The target is Gp368 from Donellivirus gee.

Target sequence: MTIDKFKSGFLGSPSILVSTANVELVEDGVNFKEFSFFNYQSCTIQINDSSPIYLAAEQGFSYASLHNGKLLYSFIINNADVSYNWIGAIKYVTIRR

Starting nanobody, numbered sequentially along the chain: QVQLVETGGGSVQAGDSLTLSCAASERIDSTFMVGWYRQVPGKEREPVAALNVDFDFTNYADSVEGRFTISRDNAKNTMYLRMSSLKPEDTAVYYCAAHMYSGSGPNENYWGQGTQVTVSS

Predicted starting complex, target first:
């Protein structure tokens, strides 16, 4: 089993990206057990239907699904024009093909 | 607590190469994200390059893509920024940063004191 262009079991942004308003980072059907996000400007984010969470510039946010906790299935950056990168570990390392 | 020290800055000519080093006081574990930032006086500090230590995954700002390379040497607890084809626009104070997380939530961040890079035309 292989992950597209990243190490097996991981997905991530291919470069430092710039957000559009309310961009969803997680593709439909993907669930992460770990997710590491870094924002270069201040922003708010929403994780799995959460209320907005404020991050100061260069704060970043990490998620780990411990003890049968909920997997991360949605990660939204509310603000446009935020530079960011991310990497996440998929619960299942499965490539259908 | 992690302390970071940058070295390797200096004055060079456009087109030259320069390598910056960032020595960490403690071993960087697998959940560590490290990065290089730069700041021109009167402007906000901007991202340049980032490395996820656990996955060896790298990201670069568009303005430096293809010219700069971030890397690390775990034996020396040191991160590097190799800068080639330098331009006057790259003139700035360069900072390294270590971004740790203690669990789910906002990261804990450590910054170096910075090193000056000056590129003359």
């Amino acid at each position: 089993m292989t992950i597209d262009k990243f190490k097996s079991g991981f997905l991530g942004s291919p470069s430092i990206l710039v957000s559009t308003a309310n961009v969803e980072l997680v593709e439909d059907g993907v669930n992460f057990k770990e997710f590491s996000f870094f924002n270069y400007q201040s922003c708010t984010i929403q994780i799995n239907d959460s209320s907005p969470i404020y991050l100061a510039a260069e704060q970043g946010f990490s998620y780990a699904s411990l003890h049968n906790g909920k997997l991360l299935y949605s990660f939204i950056i509310n603000n446009a024009d935020v530079s960011y990168n991310w990497i996440g570990a998929i619960k299942y390392v499965t490539i259908r093909r | 607590q992690v302390q970071l020290v940058e070295t390797g800055g200096g004055s060079v000519q456009a087109g030259d190469s320069l390598t910056l080093s960032c020595a960490a006081s403690e071993r960087i574990d697998s959940t560590f994200m490290v990065g290089w930032y730069r700041q021109v006086p009167g402007k906000e500090r901007e991202p340049v390059a980032a490395l996820n230590v656990d996955f060896d995954f790298t990201n670069y700002a568009d303005s430096v893509e293809g010219r700069f390379t971030i890397s690390r040497d775990n034996a020396k607890n040191t991160m590097y920024l190799r800068m080639s084809s330098l331009k006057p626009e790259d003139t700035a104070v360069y900072y390294c940063a270590a971004h740790m997380y203690s669990g789910s939530g906002p990261n804990e961040n450590y910054w170096g004191q910075g090193t000056q890079v000056t590129v003359s035309s």

All structures and binding effects here are model predictions, and experiments might show something different.

## Trial 1: N52V

The first swap is N52V in CDR2, where the binder's Asn52 rests against the target's Ile87. The variant ranks worse than the starting design, which remains the baseline. The model cannot place it on the target with confidence. Valine might seem a natural partner for isoleucine, but it branches close to the backbone and cannot form side-chain hydrogen bonds, and either difference could matter.

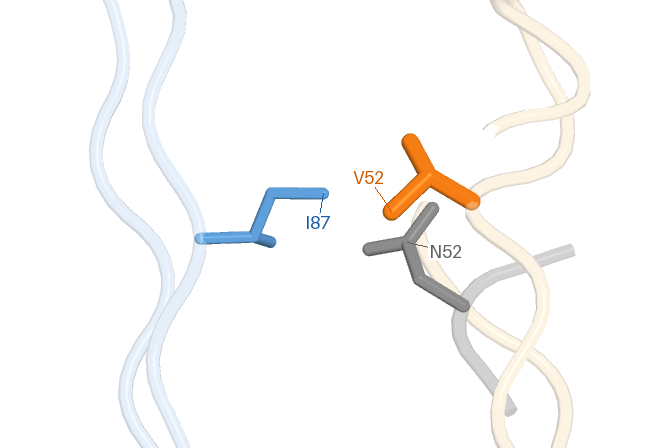
N52V beside the target's Ile87, with the old side chain in gray, the new one in orange and the target's residues in blue. Throughout, dashed lines are the polar contacts of just the one model drawn; only those that persist from model to model count as bonds in the text.

## Trial 2: H99W/P106V

H99W/P106V changes CDR3, where His99 touches the target's Phe38 and Pro106 lies against its Leu55, Gln59 and Phe61. The pair ranks better and becomes the baseline.

Trp99 keeps the Phe38 contact and adds packing and a hydrogen bond with the target's Glu58, while Val106 makes no lasting contact. The surroundings shift too. The binder's Phe32 takes over from its Tyr37 against Phe38, Tyr37 hydrogen-bonds to Glu58, and Asn52 trades Ile87 for a hydrogen bond to the target's Ser36. The gain may come from this broader resettling, and neither swap can be credited alone.

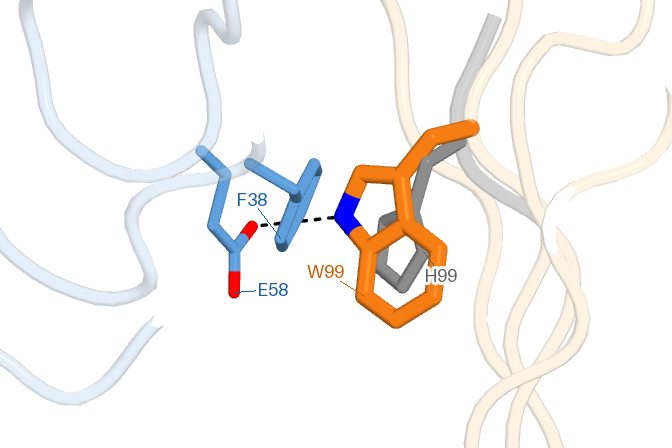
H99W near the target's Phe38 and Glu58, with the old binder laid onto the new pose.

## Trial 3: F32W/W99L

Both residues in F32W/W99L, Phe32 in CDR1 and Trp99 in CDR3, contact the target's Phe38, and Trp99 also binds its Glu58. This combination ranks far worse and is dropped. No reliable pose emerges. Enlarging one ring while removing the other plausibly spoils the fit around Phe38, though either swap could be responsible.

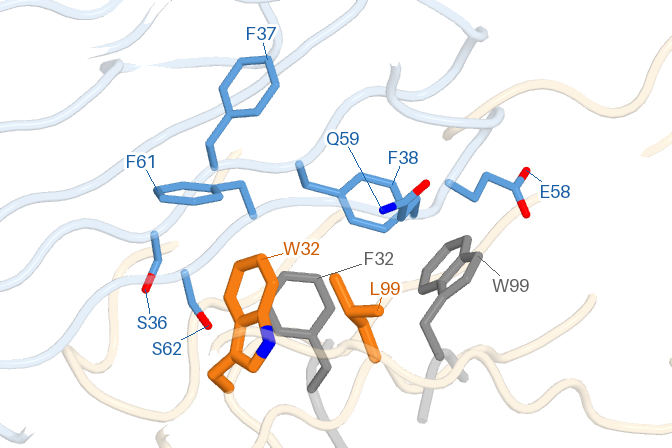
F32W/W99L by the target's Phe38, Glu58 and neighboring residues.

## Trial 4: N52G

N52G removes the binder side chain that now hydrogen-bonds to the target's Ser36. It is predicted to diminish binding sharply, so Asn52 stays. The model finds no convincing way to dock the variant. Glycine gives up the bond and makes the backbone more flexible, which may unsettle CDR2.

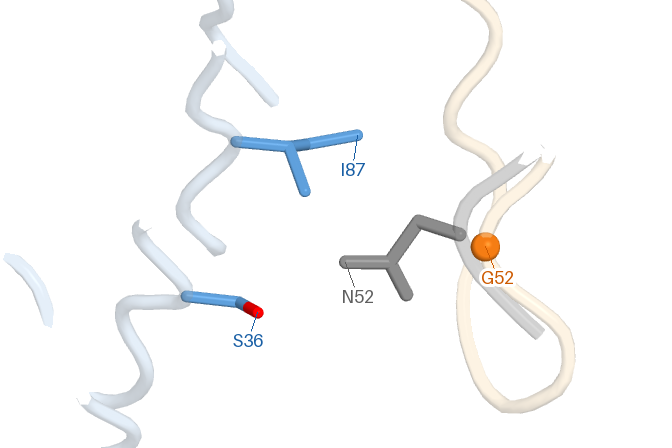
N52G with the target's Ser36 and Ile87, the variant laid onto the earlier design's pose.

## Trial 5: F32L

F32L changes only the binder's Phe32, the ring against the target's Phe38. The design ranks far lower, and the baseline holds. Its placement on the target is uncertain. Leucine is still hydrophobic, so the likely lesson is that this spot needs the flat face and reach of an aromatic ring.

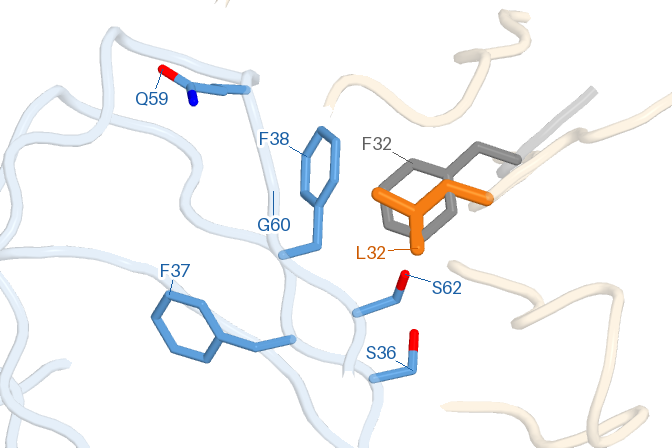
F32L near the target's Ser36, Phe37, Phe38 and Ser62.

## Trial 6: N59S

Next comes N59S in CDR2. Asn59 hydrogen-bonds to both the backbone and side chain of the target's Ser13, and touches its Ser15 and Asn85. The swap ranks far worse and is discarded, with no dependable pose to inspect. Serine is polar too, but probably too short to replace an amide that can donate and accept hydrogen bonds across this gap.

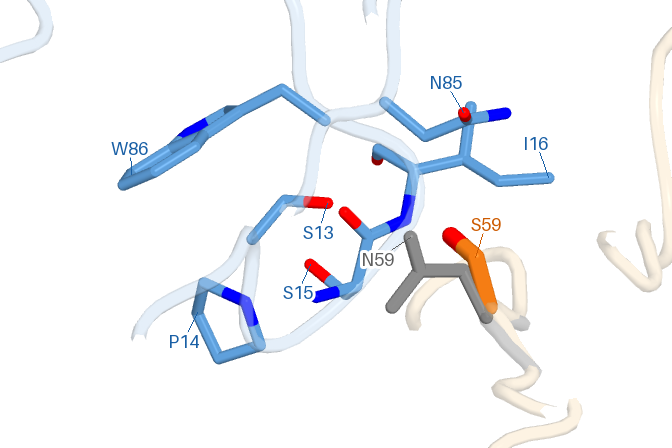
N59S with the target's Ser13, Ser15 and Asn85, the variant laid onto the earlier design's pose.

## Trial 7: M33Q

M33Q alters a CDR1 methionine that leans on the target's Phe38. It is predicted to boost binding greatly and becomes the new baseline.

Gln33 keeps that contact and adds hydrogen bonds to the target's Tyr40 and Asn85, while the binder's Phe32 gains contact with the target's Phe61. Glutamine is about as long as methionine, so it probably preserves the packing while its amide tip satisfies polar groups that methionine serves poorly. With only one swap made, the gain belongs to this position.

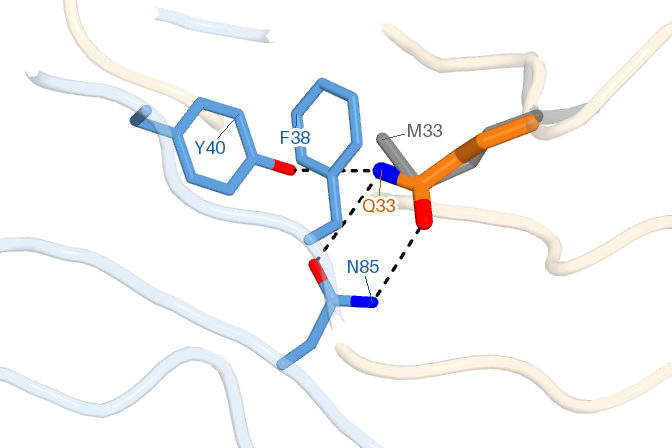
M33Q among the target's Phe38, Tyr40 and Asn85.

## Trial 8: F55Y

F55Y adds a hydroxyl to a CDR2 ring that covers the target's Phe10, Glu34, Ser36, Ile87 and Gly88. The ranking is about the same, so Phe55 is kept.

Tyr55 still meets Phe10, Ser36 and Ile87, and it hydrogen-bonds to Glu34. Elsewhere, a salt bridge between the binder's Arg45 and the target's Glu58 disappears. The new bond may only repay the cost of taking polar groups out of water.

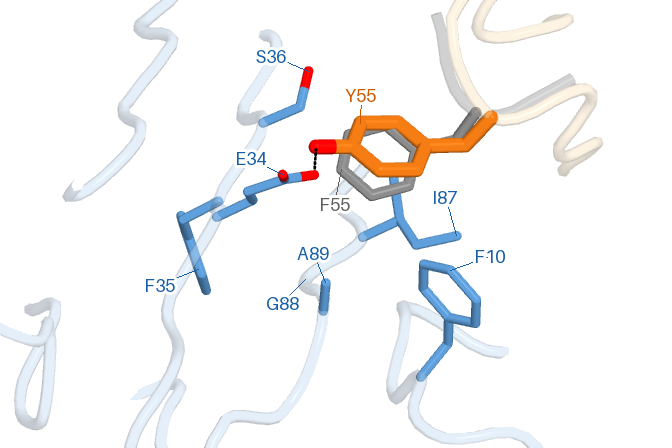
F55Y with the target's Phe10, Glu34, Ser36 and Ile87.

## Trial 9: F32T/Y101H

Before the F32T/Y101H swaps, the binder's Phe32 nestles against the target's Phe37, Phe38, Phe61 and Ser62, while Tyr101 in CDR3 just grazes Ser62. The pair ranks far lower and is set aside.

Thr32 only brushes the target's Ser36 and Ser62, and His101 remains marginal. The binder's Trp111 picks up the target's Glu58, and its Asn59 loses packing against Ser13. Losing the ring at 32 is the likelier cause, given F32L, but His101 may contribute.

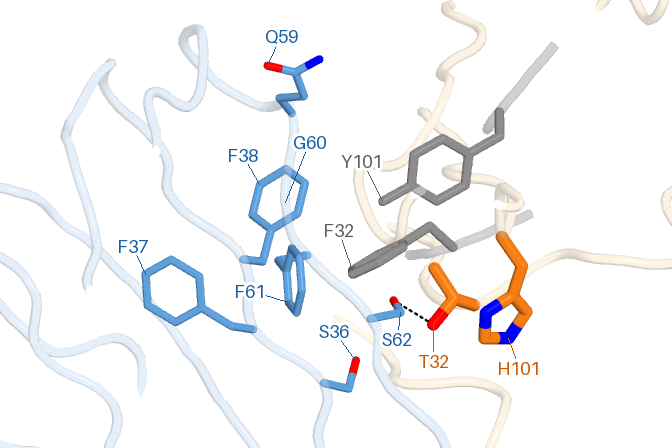
F32T/Y101H near the target's Phe37, Phe38, Phe61 and Ser62.

## Trial 10: F32Y/N107R

F32Y/N107R changes that same binder ring along with Asn107 in CDR3, which hydrogen-bonds to the backbone of the target's Gln59. Predicted binding is essentially unchanged, and the baseline stays.

Tyr32 still touches the target's Phe38 and Ser62, and hydrogen-bonds to its Ser36 and the backbone of Phe37 and Phe61. Arg107 keeps the Gln59 bond and also lies against that residue. A ring of similar size seems acceptable at 32, although the swaps could be offsetting each other.

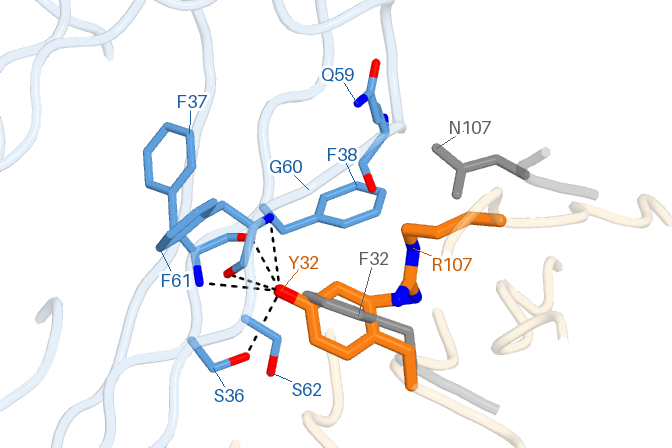
F32Y/N107R beside the target's Ser36, Phe37, Phe38, Gln59 and Phe61.

## Trial 11: V106P

V106P restores the original proline in CDR3, replacing a valine with no persistent hold on the target. It ranks level with the baseline, which retains Val106.

The proline does not recover its early contacts. The binder's Phe32 gains the target's Gly60, and the salt bridge from binder Arg45 to target Glu58 is lost. In this pose, position 106 appears to contribute little.

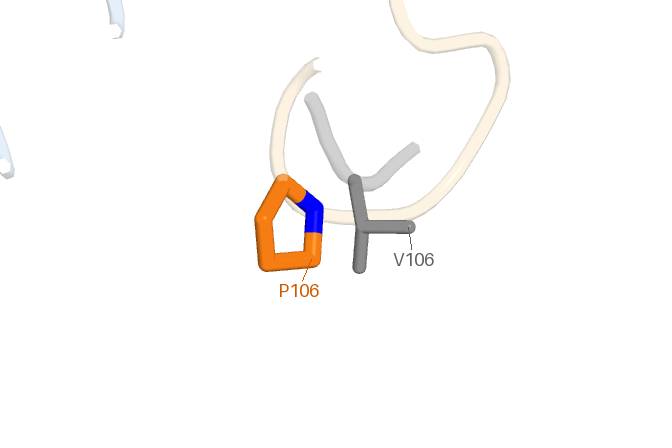
V106P, with no target residue close enough to be drawn.

## Trial 12: F55I

With F55I, a branched aliphatic side chain replaces the CDR2 ring lying over the target's Phe10, Ser36 and Ile87. The result ranks far worse and is not kept. The model cannot settle on a binding mode. Since tyrosine is tolerated here, this patch probably needs a broad, flat ring that isoleucine cannot imitate.

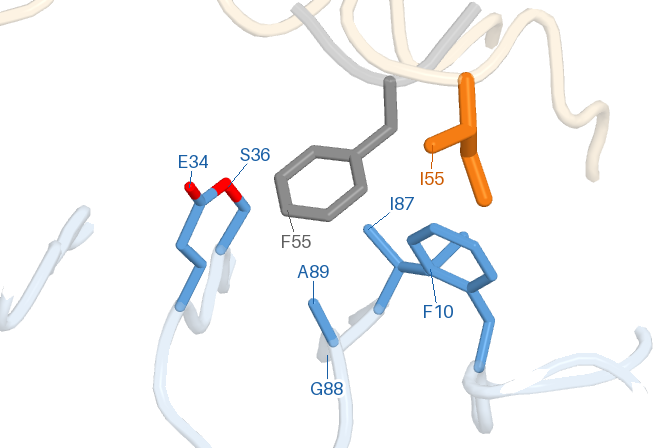
F55I by the target's Phe10, Ser36, Ile87 and Gly88.

## Trial 13: F57Y/W99H

In F57Y/W99H, the outgoing Phe57 in CDR2 touches the target's Gly12 and Ile87, and Trp99 touches its Phe38 and Glu58. The design ranks higher and takes over as the baseline.

Tyr57 preserves the packing and adds a hydrogen bond to the backbone of the target's Ser13. His99 still reaches both Phe38 and Glu58. The binder's Tyr37, Arg45 and Asn109 all lose polar links to Glu58, which suggests those links are dispensable. The new backbone bond is an appealing explanation for the gain, but the return to histidine may matter too.

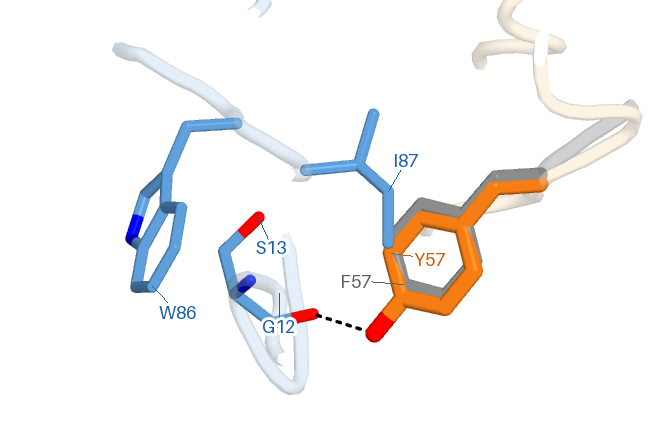
F57Y with the target's Gly12, Ser13 and Ile87.

## Trial 14: N107S

N107S shortens the CDR3 residue that touches the target's Gln59 and hydrogen-bonds to its backbone. The ranking hardly moves, and Asn107 is retained. Ser107 has no consistent contact with the target, so the bond to Gln59 apparently adds little.

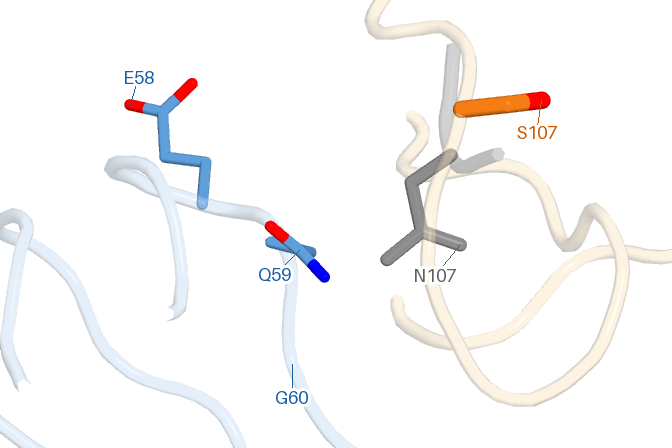
N107S near the target's Glu58, Gln59 and Gly60.

## Trial 15: F32Y/A50L

F32Y/A50L involves the binder's Phe32, seated against the target's Phe37, Phe38 and Gly60 through Ser62, and Ala50 in CDR2, which skims the target's Tyr40 and Asn85. Together the swaps are predicted to diminish binding severely, and neither is adopted.

No trustworthy pose results. Tyr32 was tolerated earlier in a different combination, so suspicion falls on Leu50. It may crowd the space where the binder's Gln33 meets Tyr40 and Asn85, though it is not tested alone.

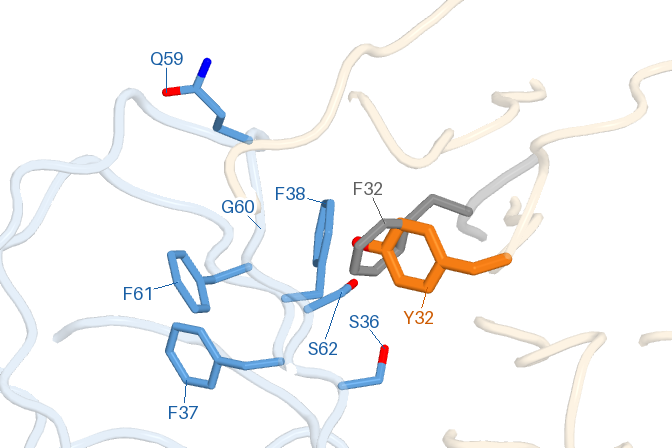
F32Y among the target's Phe37, Phe38, Gly60, Phe61 and Ser62.

## Trial 16: N52D/Y101R

N52D/Y101R puts charges at two binder positions. Asn52 hydrogen-bonds to the target's Ser36 and touches its Ile87, while Tyr101 now rests on and hydrogen-bonds to its Ser62. The variant ranks far lower, leaving the baseline in place.

The model again fails to dock it confidently. Aspartate has asparagine's shape but lacks its hydrogen-bond donor, and a charge beside Ile87 could be costly. Arg101 might equally be responsible.

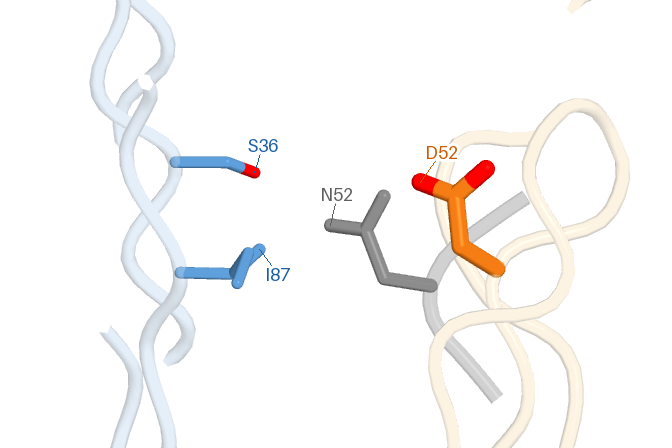
N52D with the target's Ser36 and Ile87, the variant laid onto the earlier design's pose.

## Trial 17: Q33M/N109S

Q33M/N109S changes the binder's Gln33, which touches the target's Phe38 and hydrogen-bonds to its Tyr40 and Asn85, and Asn109 in CDR3, which is in faint contact with its Glu58. This ranks worse, so the baseline stands.

Met33 lies against Phe38 and Tyr40 without the hydrogen bonds, and the binder's Asn52 slips off the target's Ile87. Ser109 gains a hydrogen bond to Glu58, apparently too little to compensate. The result fits the earlier benefit of glutamine at 33.

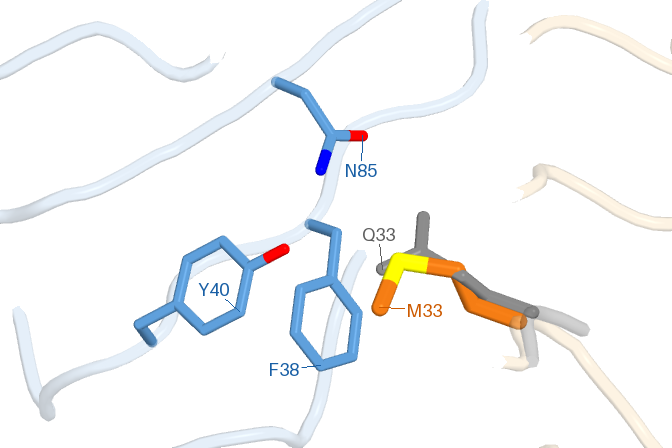
Q33M beside the target's Phe38, Tyr40 and Asn85.

## Trial 18: N52I/Y57Q

Both CDR2 residues in N52I/Y57Q touch the target's Ile87. Asn52 also hydrogen-bonds to its Ser36, while Tyr57 meets its Gly12 and bonds to the Ser13 backbone. The pair ranks lower and is not carried forward.

Ile52 makes only glancing contacts, Gln57 keeps just Ile87, and the binder's Asn59 loses packing against Ser13. Each swap removes a hydrogen bond and some close packing, so both may contribute.

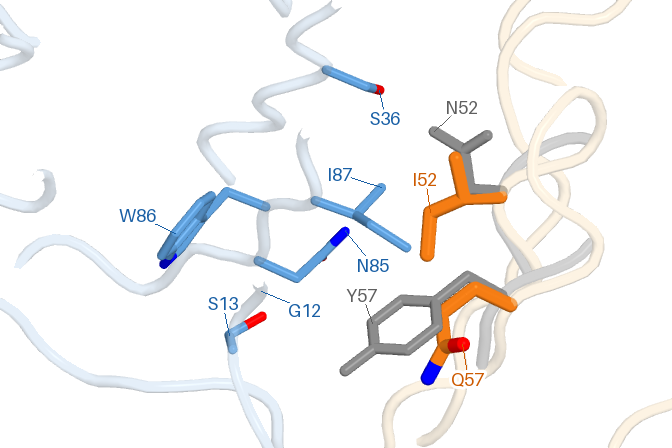
N52I/Y57Q near the target's Gly12, Ser13, Ser36 and Ile87.

## What the predictions favor

The best design is the one from trial 13. It differs from the start by M33Q/F57Y/P106V, ranks far better and has a confidently predicted interface.

Final sequence: QVQLVETGGGSVQAGDSLTLSCAASERIDSTFQVGWYRQVPGKEREPVAALNVDFDYTNYADSVEGRFTISRDNAKNTMYLRMSSLKPEDTAVYYCAAHMYSGSGVNENYWGQGTQVTVSS

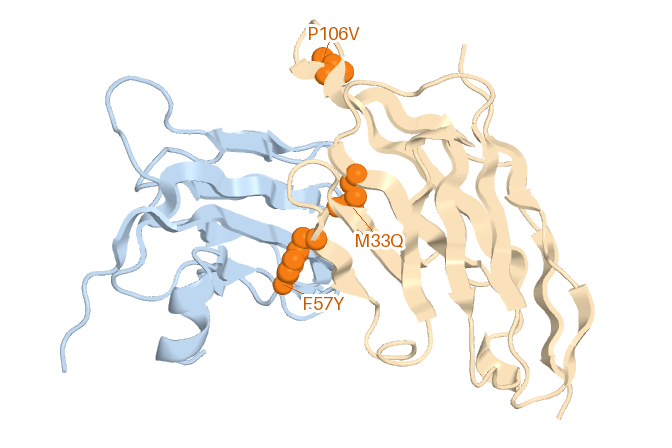
The final complex, with the target in pale blue, the binder in pale orange and the side chains that differ from the start as orange spheres.

The predictions favor aromatic rings on two target patches: binder Phe32 against Phe37, Phe38 and Phe61, and binder Phe55 against Phe10 and Ile87. Tyrosine looks tolerable at either position, while non-aromatic replacements fare badly. Binder position 99 keeps a ring, histidine or tryptophan, against the target's Phe38 in every baseline.

Around those rings, the model prefers neutral amides that reach polar partners. The binder's Gln33, the clearest single gain, bonds to the target's Tyr40 and Asn85. Its Asn52 bonds to Ser36, and every design replacing it ranks lower. Its Asn59 holds the target's Ser13, joined by Tyr57.

Binder positions 106 and 107 look permissive, and extra bonds to the target's Glu34 or Glu58 show no clear benefit. Avoid removing the rings at 32 and 55 or shortening or replacing the key amides. On the weaker evidence of paired swaps, also be wary of tryptophan at 32, bulk at 50 and charge at 52 or 101.